Interviewer: What surface does the binder cover?

Designer: A largely hydrophobic patch of helices, strands and loops on 6,7-dimethyl-8-ribityllumazine synthase, a riboflavin biosynthesis enzyme from Alphaproteobacteria. All structures and outcomes here are computed predictions, with no assay behind them.

Interviewer: The target sequence is: MEKKILIINANYYQDISDRLVAGATNYLKENGIDYKVINVPGALEISSAINSIISNNTLNDNDIGFIAIGCVVRGETSHYDIVANESAAGLTQLSISKNIIVTNSILTVENKQQALDRSLDDTTNKGYHAAYACNLLLDIKNGKF

The starting minibinder, with 75 residues, is: QPPPEPPFFTEEDMKLRRAFAKYLVENGNRKGLFLFALALTSDDPFDFKANKDILGDEWADYLAEAFQEFLREQQ

The two are predicted to dock like this:
Amino acid sequence: MEKKILIINANYYQDISDRLVAGATNYLKENGIDYKVINVPGALEISSAINSIISNNTLNDNDIGFIAIGCVVRGETSHYDIVANESAAGLTQLSISKNIIVTNSILTVENKQQALDRSLDDTTNKGYHAAYACNLLLDIKNGKF
Amino acid sequence: QPPPEPPFFTEEDMKLRRAFAKYLVENGNRKGLFLFALALTSDDPFDFKANKDILGDEWADYLAEAFQEFLREQQ
Repeated sequence: MEKKILIINANYYQDISDRLVAGATNYLKENGIDYKVINVPGALEISSAINSIISNNTLNDNDIGFIAIGCVVRGETSHYDIVANESAAGLTQLSISKNIIVTNSILTVENKQQALDRSLDDTTNKGYHAAYACNLLLDIKNGKF
Repeated sequence: QPPPEPPFFTEEDMKLRRAFAKYLVENGNRKGLFLFALALTSDDPFDFKANKDILGDEWADYLAEAFQEFLREQQ
């Protein structure tokens, strides 16, 4: 069964999101997993983008996983609580209603330094973690324990 | 001794994550699996109180209950 992972990248904070995408793609390349990066303007758009993709591709693609990438910074992101809470709620509702694996690398941080610390160029990168988790759970969902 | 070099999960952490995910699949708990996917990349995916920001109170509590049942069935 061939896996494909779609990275849905909210690039509002492009310097952070580029680092997270690089972490995710480093993992996926290391493991020979097919992937595609799809950019959206902000974290609120991630769940609707995934829903649109699923609606257009609900055919026999049976090994697709999603990685949500973004960054929301308190005090810099206008309407921080709305963006952080609604993006998380959108992903939760979508995941359980559509039976899809979505792993989360949307950073919701108090300041940009915390986001930098979570997007280092090493295996502590949260994008790398999200790609690892997505691959793991796709395997388990398909009976590969 | 220096701290373990994370890739982010030790082999023991990976065993527990795999075992819990396997438990969810084997028990037909599809919602649990998809919720766990969202929580898995937090600093501690088994700190379901901390995961309330990601999942909301209801679904974080749901996942926590599933994990406690899993622990009881481990042995």

What does K22E/E26Y do? Binder Lys22 rests on target Phe145, which binder Glu26 grazes.

Designer: The modelled interaction gets weaker. Glu22 keeps its contact, but Tyr26 finds no steady partner and binder Phe8 leaves target Tyr132. Neither replacement can be singled out.

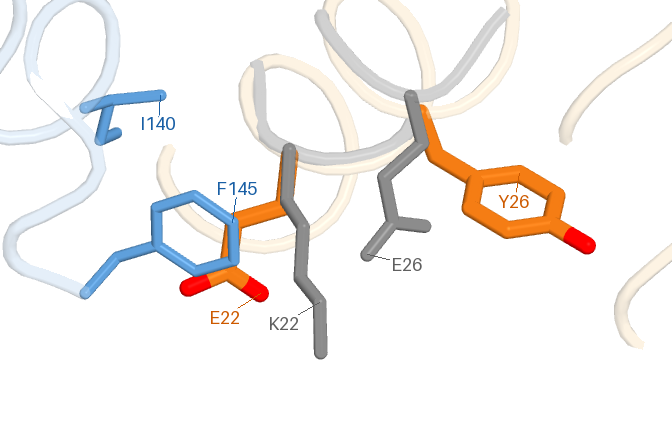
K22E/E26Y near target Ile140 and Phe145, with old side chains gray, new ones orange and target residues blue. In every panel, a dashed line is a polar contact in that particular model; only those that persist from model to model count as bonds in the text.

Interviewer: And K22E/F34S? Besides Lys22, it replaces Phe34, in the binder's second helix, which lies against target Ser95, Ile96 and Asn99 through Ile101.

Designer: The modelled interface improves, making this the current lead. Glu22 adds target Ile140, and Ser34 hydrogen-bonds to the target backbone at Ser95 and Ile100. A small hydroxyl probably suits that exposed backbone, though the replacements share the credit.

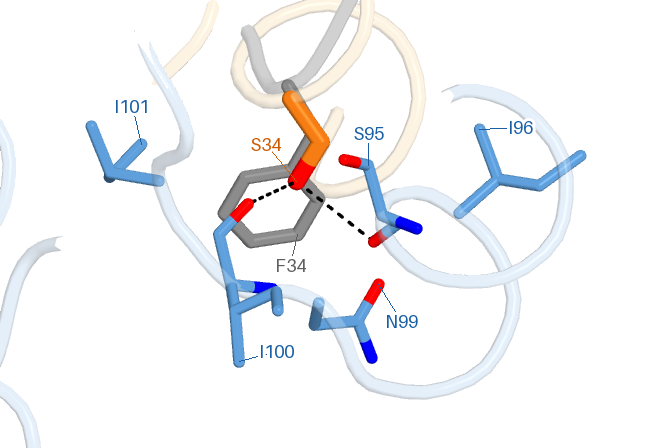
F34S beside target Ser95, Ile96, Asn99, Ile100 and Ile101.

Interviewer: In P4E/R30N, binder Pro4 has no steady contact, while Arg30 leans on target Asn99.

Designer: It is predicted to be harmless, but no advance. Glu4 stays free and Asn30 keeps the same partner. Binder Leu38 gains a backbone hydrogen bond with target Val102, without evident benefit.

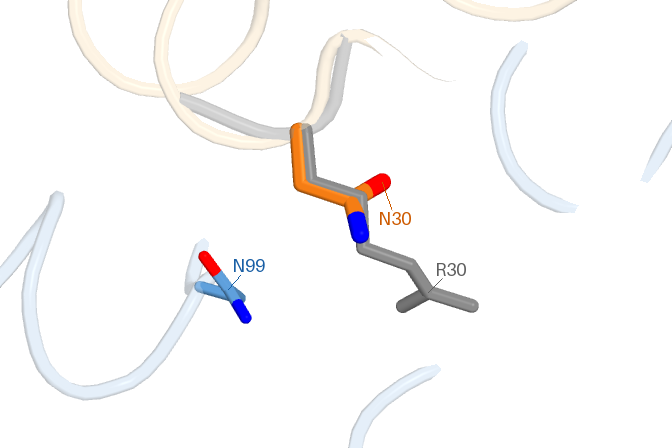
R30N beside target Asn99.

Interviewer: What about P7E/F9Q, in the binder's opening loop? Pro7 has no regular partner, and Phe9 meets target His129.

Designer: The modelled interaction is about unchanged. Glu7 brushes that histidine and Gln9 lets go, suggesting the ring is dispensable here.

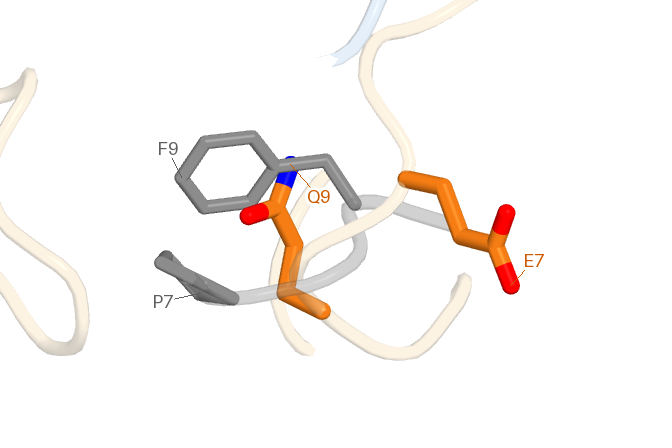
P7E/F9Q, with the old binder laid onto the new pose and no target residue close enough to draw.

Interviewer: R17E reverses a charge in the binder's first helix, where Arg17 makes no lasting contact.

Designer: That is expected to help, and it joins the current lead. Glu17 just reaches target Tyr132, and the backbone bond to target Val102 appears. These contacts explain little; a better charge balance is one possibility.

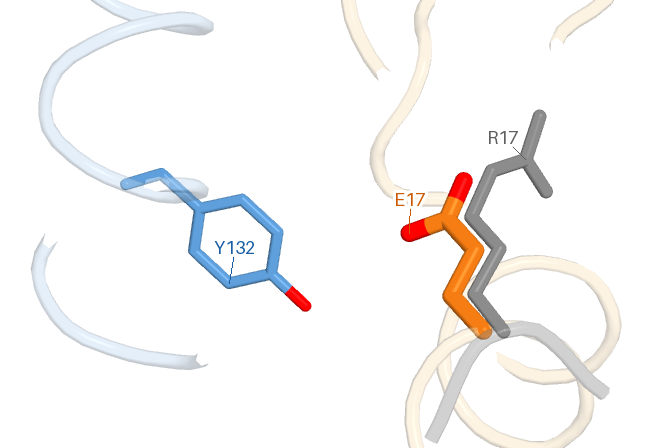
R17E near target Tyr132.

Interviewer: How does F9Y/L35I fare? Binder Phe9 now touches target His129 and Tyr132, and Leu35 sits on target Ile96.

Designer: The modelled interface deteriorates. Tyr9 hydrogen-bonds to the histidine but leaves the tyrosine, and Ile35 keeps its partner. Binder Asp43 gains a salt bridge to target Arg118, while the bond to target Val102 goes. Isoleucine's branching near the backbone may fit this helix poorly.

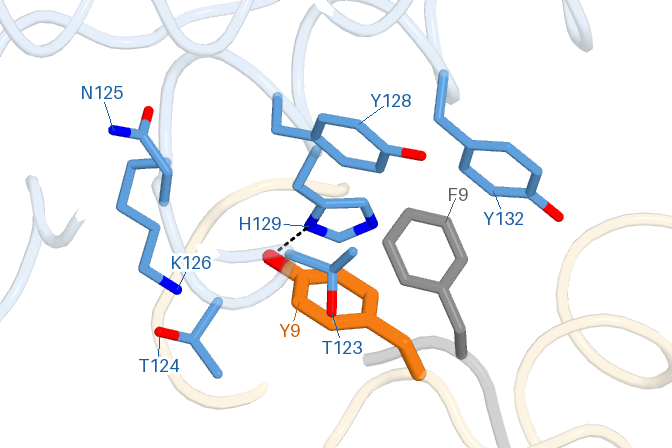
F9Y among target Lys126, Tyr128, His129 and Tyr132.

Interviewer: E5D/L35Q changes that same leucine, plus binder Glu5, which forms salt bridges with target Arg118 and Lys126.

Designer: It is expected to hurt badly. Asp5 loses those bridges, perhaps being too short, and Gln35 sets a polar group against hydrophobic target Ile96. Despite gains elsewhere, binder Ser34 loses its bond to target Ser95, and binder Ala37 leaves target Ile101.

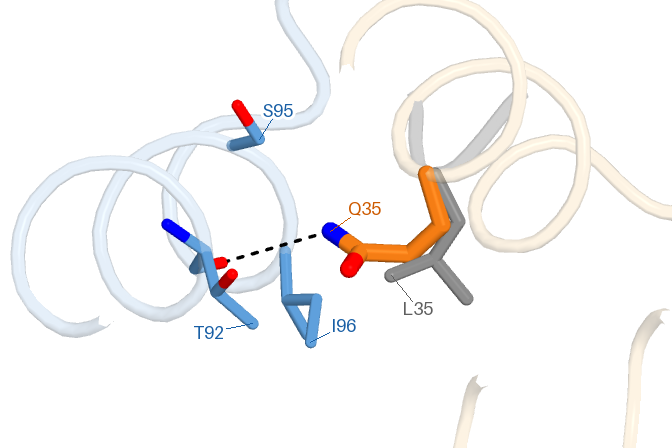
L35Q beside target Thr92, Ser95 and Ile96.

Interviewer: And S34Q/L35F? Binder Ser34 bonds to the target backbone, next to Leu35 on target Ile96.

Designer: The modelled interaction gets much weaker, and the binder cannot be placed with confidence. Enlarging both neighbours may crowd the helix off the surface.

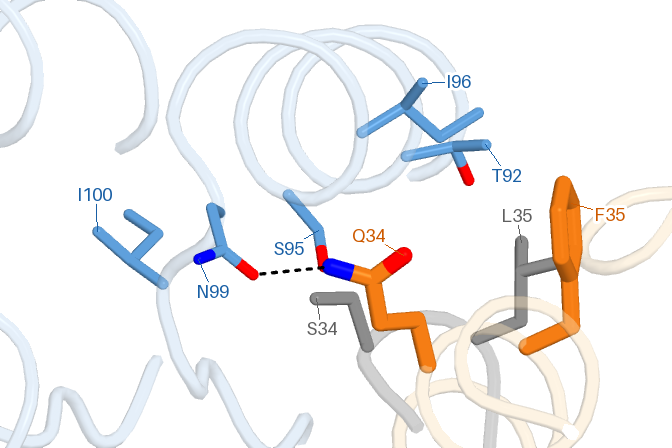
S34Q/L35F with target Ser95, Ile96, Asn99 and Ile100.

Interviewer: W59N removes a large ring from the binder's fourth helix, where it covers target Thr92 and Ile96.

Designer: That is predicted to be harmless, and the current lead stays. Asn59 only skims those residues, so the ring's packing seems to contribute little.

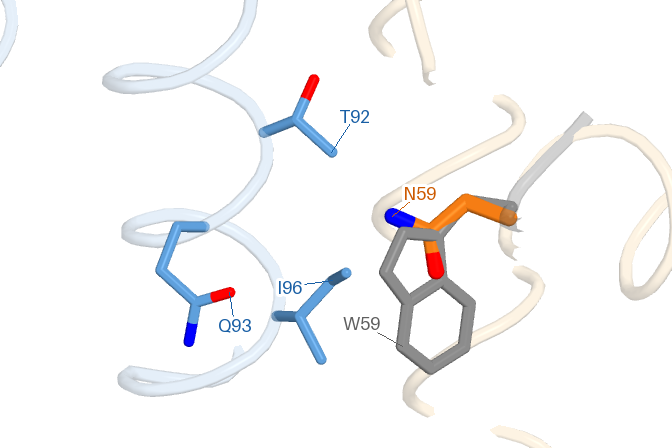
W59N near target Thr92, Gln93 and Ile96.

Interviewer: S34D/L55W replaces the backbone-bonding serine and Leu55, which grazes target Thr92 from the binder's third helix.

Designer: The modelled interface deteriorates sharply. The binder shifts, and neither new residue holds a contact. Aspartate cannot donate hydrogen bonds to backbone carbonyls as serine can, though the tryptophan's bulk could also be responsible.

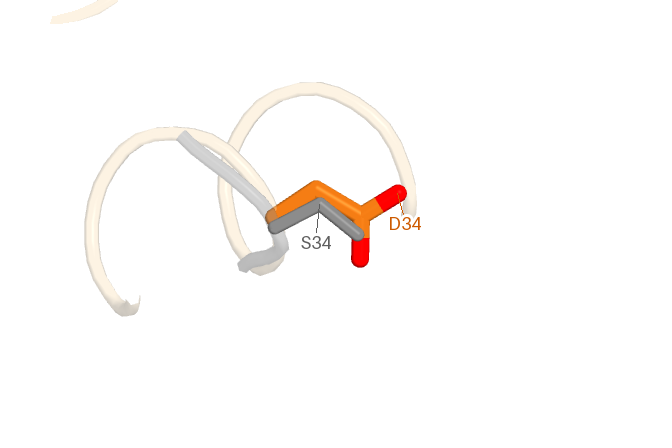
S34D, with the old binder laid onto the new pose and no target residue within drawing range.

Interviewer: What of F8H? Binder Phe8 lies on target His129.

Designer: The predicted effect is neutral. His8 has no steady partner, so this loop contact looks optional.

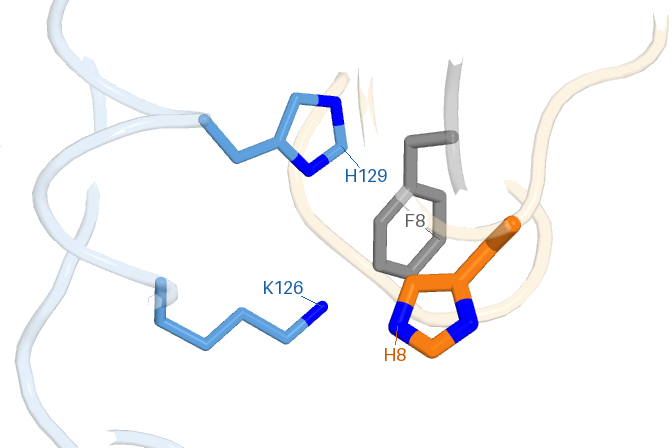
F8H near target Lys126 and His129.

Interviewer: In L38P/L40E, binder Leu38 nestles against target Leu91, Thr92 and Val102, bonding to the valine's backbone. Binder Leu40 meets target Ala133 and Leu137.

Designer: This is predicted to be very harmful, and no reliable pose emerges. Proline disrupts helices and lacks a backbone NH, while glutamate would put charge on a hydrophobic surface. Either could be enough.

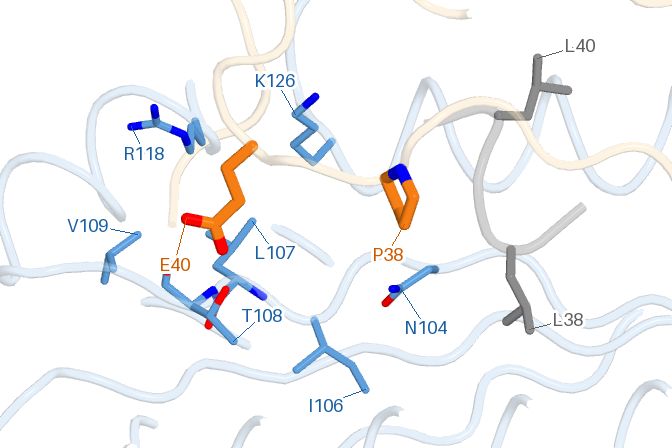
L38P/L40E laid onto the earlier design's pose, near target Asn104, Ile106, Arg118 and Lys126.

Interviewer: And R18I/A37F? Binder Arg18 lightly touches target Leu136, Ile140 and Phe145, while Ala37 faces target Ile101.

Designer: The modelled interaction gets far weaker, leaving the binder's position uncertain. A ring probably cannot fit where alanine meets the target strand, but R18I may contribute.

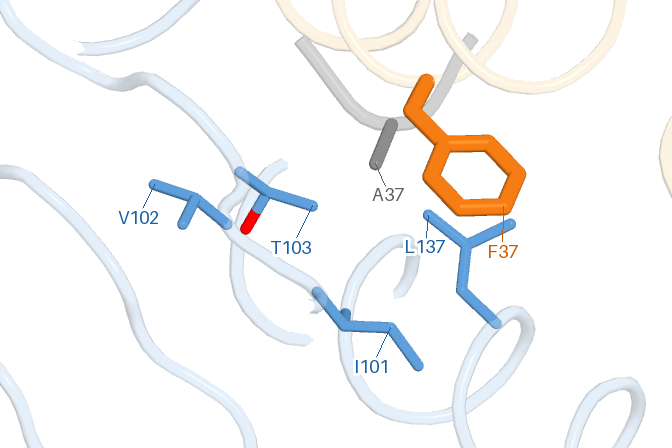
A37F beside target Ile101, Val102, Thr103 and Leu137.

Interviewer: What does F9Y do alone, replacing the ring against target His129 and Tyr132?

Designer: The modelled interface holds about level. Tyr9 again trades the tyrosine contact for a hydrogen bond to the histidine. That points to L35I as the likely problem in the earlier pair.

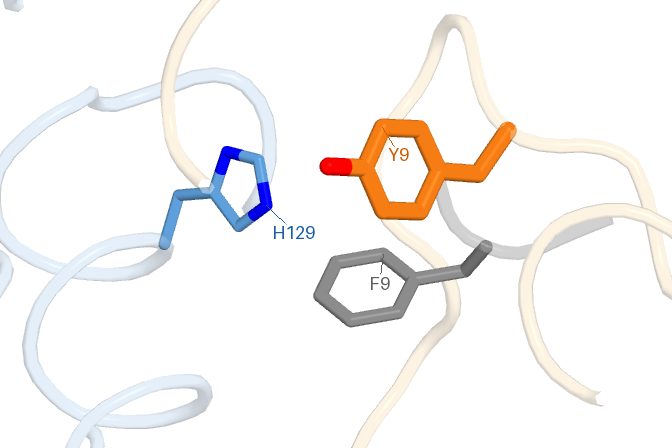
F9Y near target His129, with the old binder laid onto the new pose.

Interviewer: L35M/S42Q changes the leucine on target Ile96 and binder Ser42, which brushes target Lys126.

Designer: That is expected to hurt considerably. Met35 also reaches target Thr92 and Gln42 grazes target Asn104, but the bond to target Val102 disappears. The contacts hardly explain so large a drop.

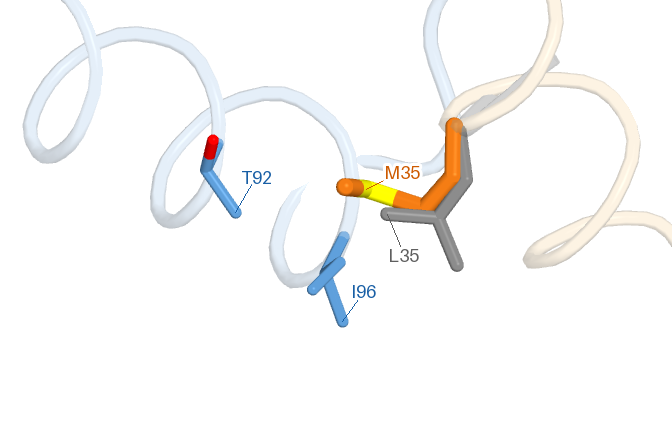
L35M beside target Thr92 and Ile96.

Interviewer: How about F9H/L35Y, again replacing the binder residues on target His129, Tyr132 and Ile96?

Designer: The modelled interaction gets much weaker. His9 hydrogen-bonds to target Lys126 and His129, but Tyr35 makes no steady contact, and the binder shifts, losing contacts with target Ile140. Since position 9 has tolerated other changes, I suspect the bulky tyrosine.

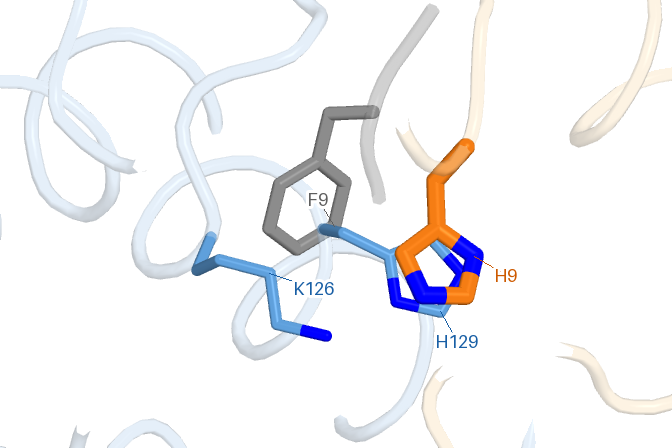
F9H near target Lys126 and His129, with the old binder laid onto the new pose.

Interviewer: Now T41Q. Binder Thr41, in a loop, hydrogen-bonds to the backbone of target Asn104 and fits against target His129 and Ala130. Its own backbone bonds to target Lys126.

Designer: The variant is predicted to be strongly harmful. Gln41 keeps the lysine bond and touches the asparagine, but loses the other hydrogen bond and the original packing. Glutamine is probably too long for a niche that suits threonine's hydroxyl and methyl.

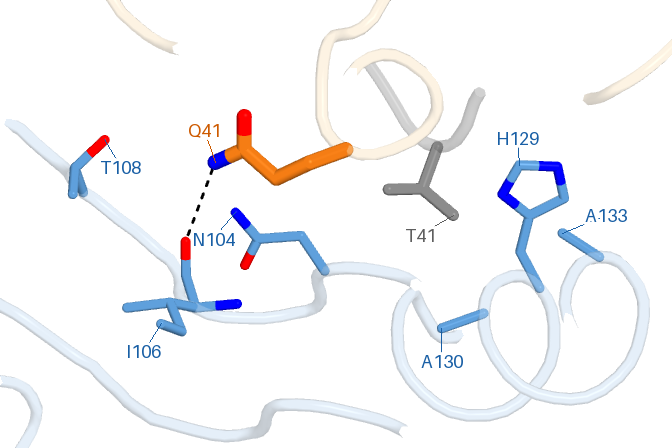
T41Q among target Asn104, His129, Ala130 and Ala133.

Interviewer: And R30E/A39V? Binder Arg30 rests on target Asn99, and Ala39 has no steady contact.

Designer: The modelled interface improves, so this becomes the current lead. Glu30 adds a hydrogen bond to that asparagine, Val39 stays off the target, and the bond to target Val102 is lost. Glutamate accepting a bond from the amide is a plausible reason, though valine might help through the binder's fold.

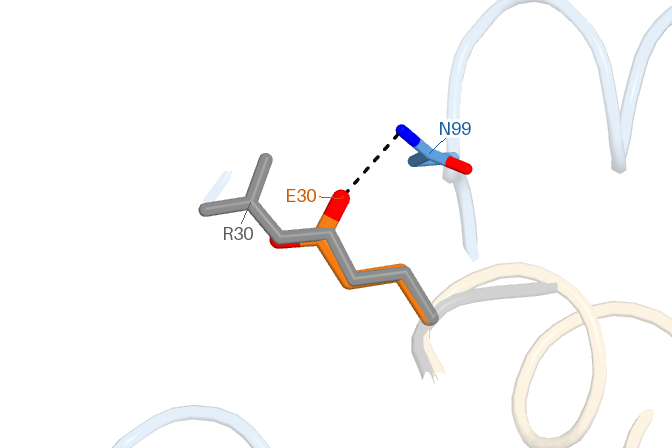
R30E beside target Asn99.

Interviewer: Which design is best overall?

Designer: That one, carrying R17E/K22E/R30E/F34S/A39V. Its predicted binding is far better than the starting design's, and its interface is modelled with confidence.

Its sequence is: QPPPEPPFFTEEDMKLERAFAEYLVENGNEKGLSLFALVLTSDDPFDFKANKDILGDEWADYLAEAFQEFLREQQ

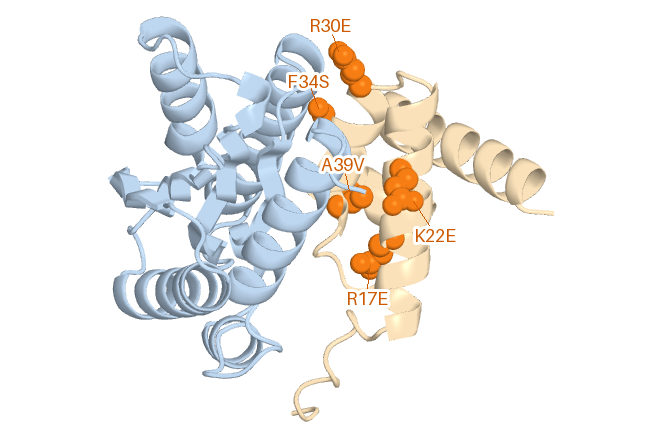
The final complex, with the target pale blue, the binder pale orange and side chains that differ from the start as orange spheres.

Interviewer: So what does this target want from a binder?

Designer: The predictions favor a close-fitting second helix and following loop. On the binder, that means serine at 34 for the target backbone, leucine at 35 against target Ile96, small alanine at 37, leucines at 38 and 40 on hydrophobic surface, and threonine at 41 bonding to target Asn104. Of these, only Thr41 is tested alone, so the others are less certain.

Around that core, they favor glutamate at binder position 17 and, with shared credit, at 22 and 30. The rings at 8, 9 and 59 appear replaceable. They disfavor extra bulk at 34, 35, 37 or 41, charge at 34 or 40, and proline at 38. Even conservative swaps of Leu35 appear only in variants predicted to bind more weakly.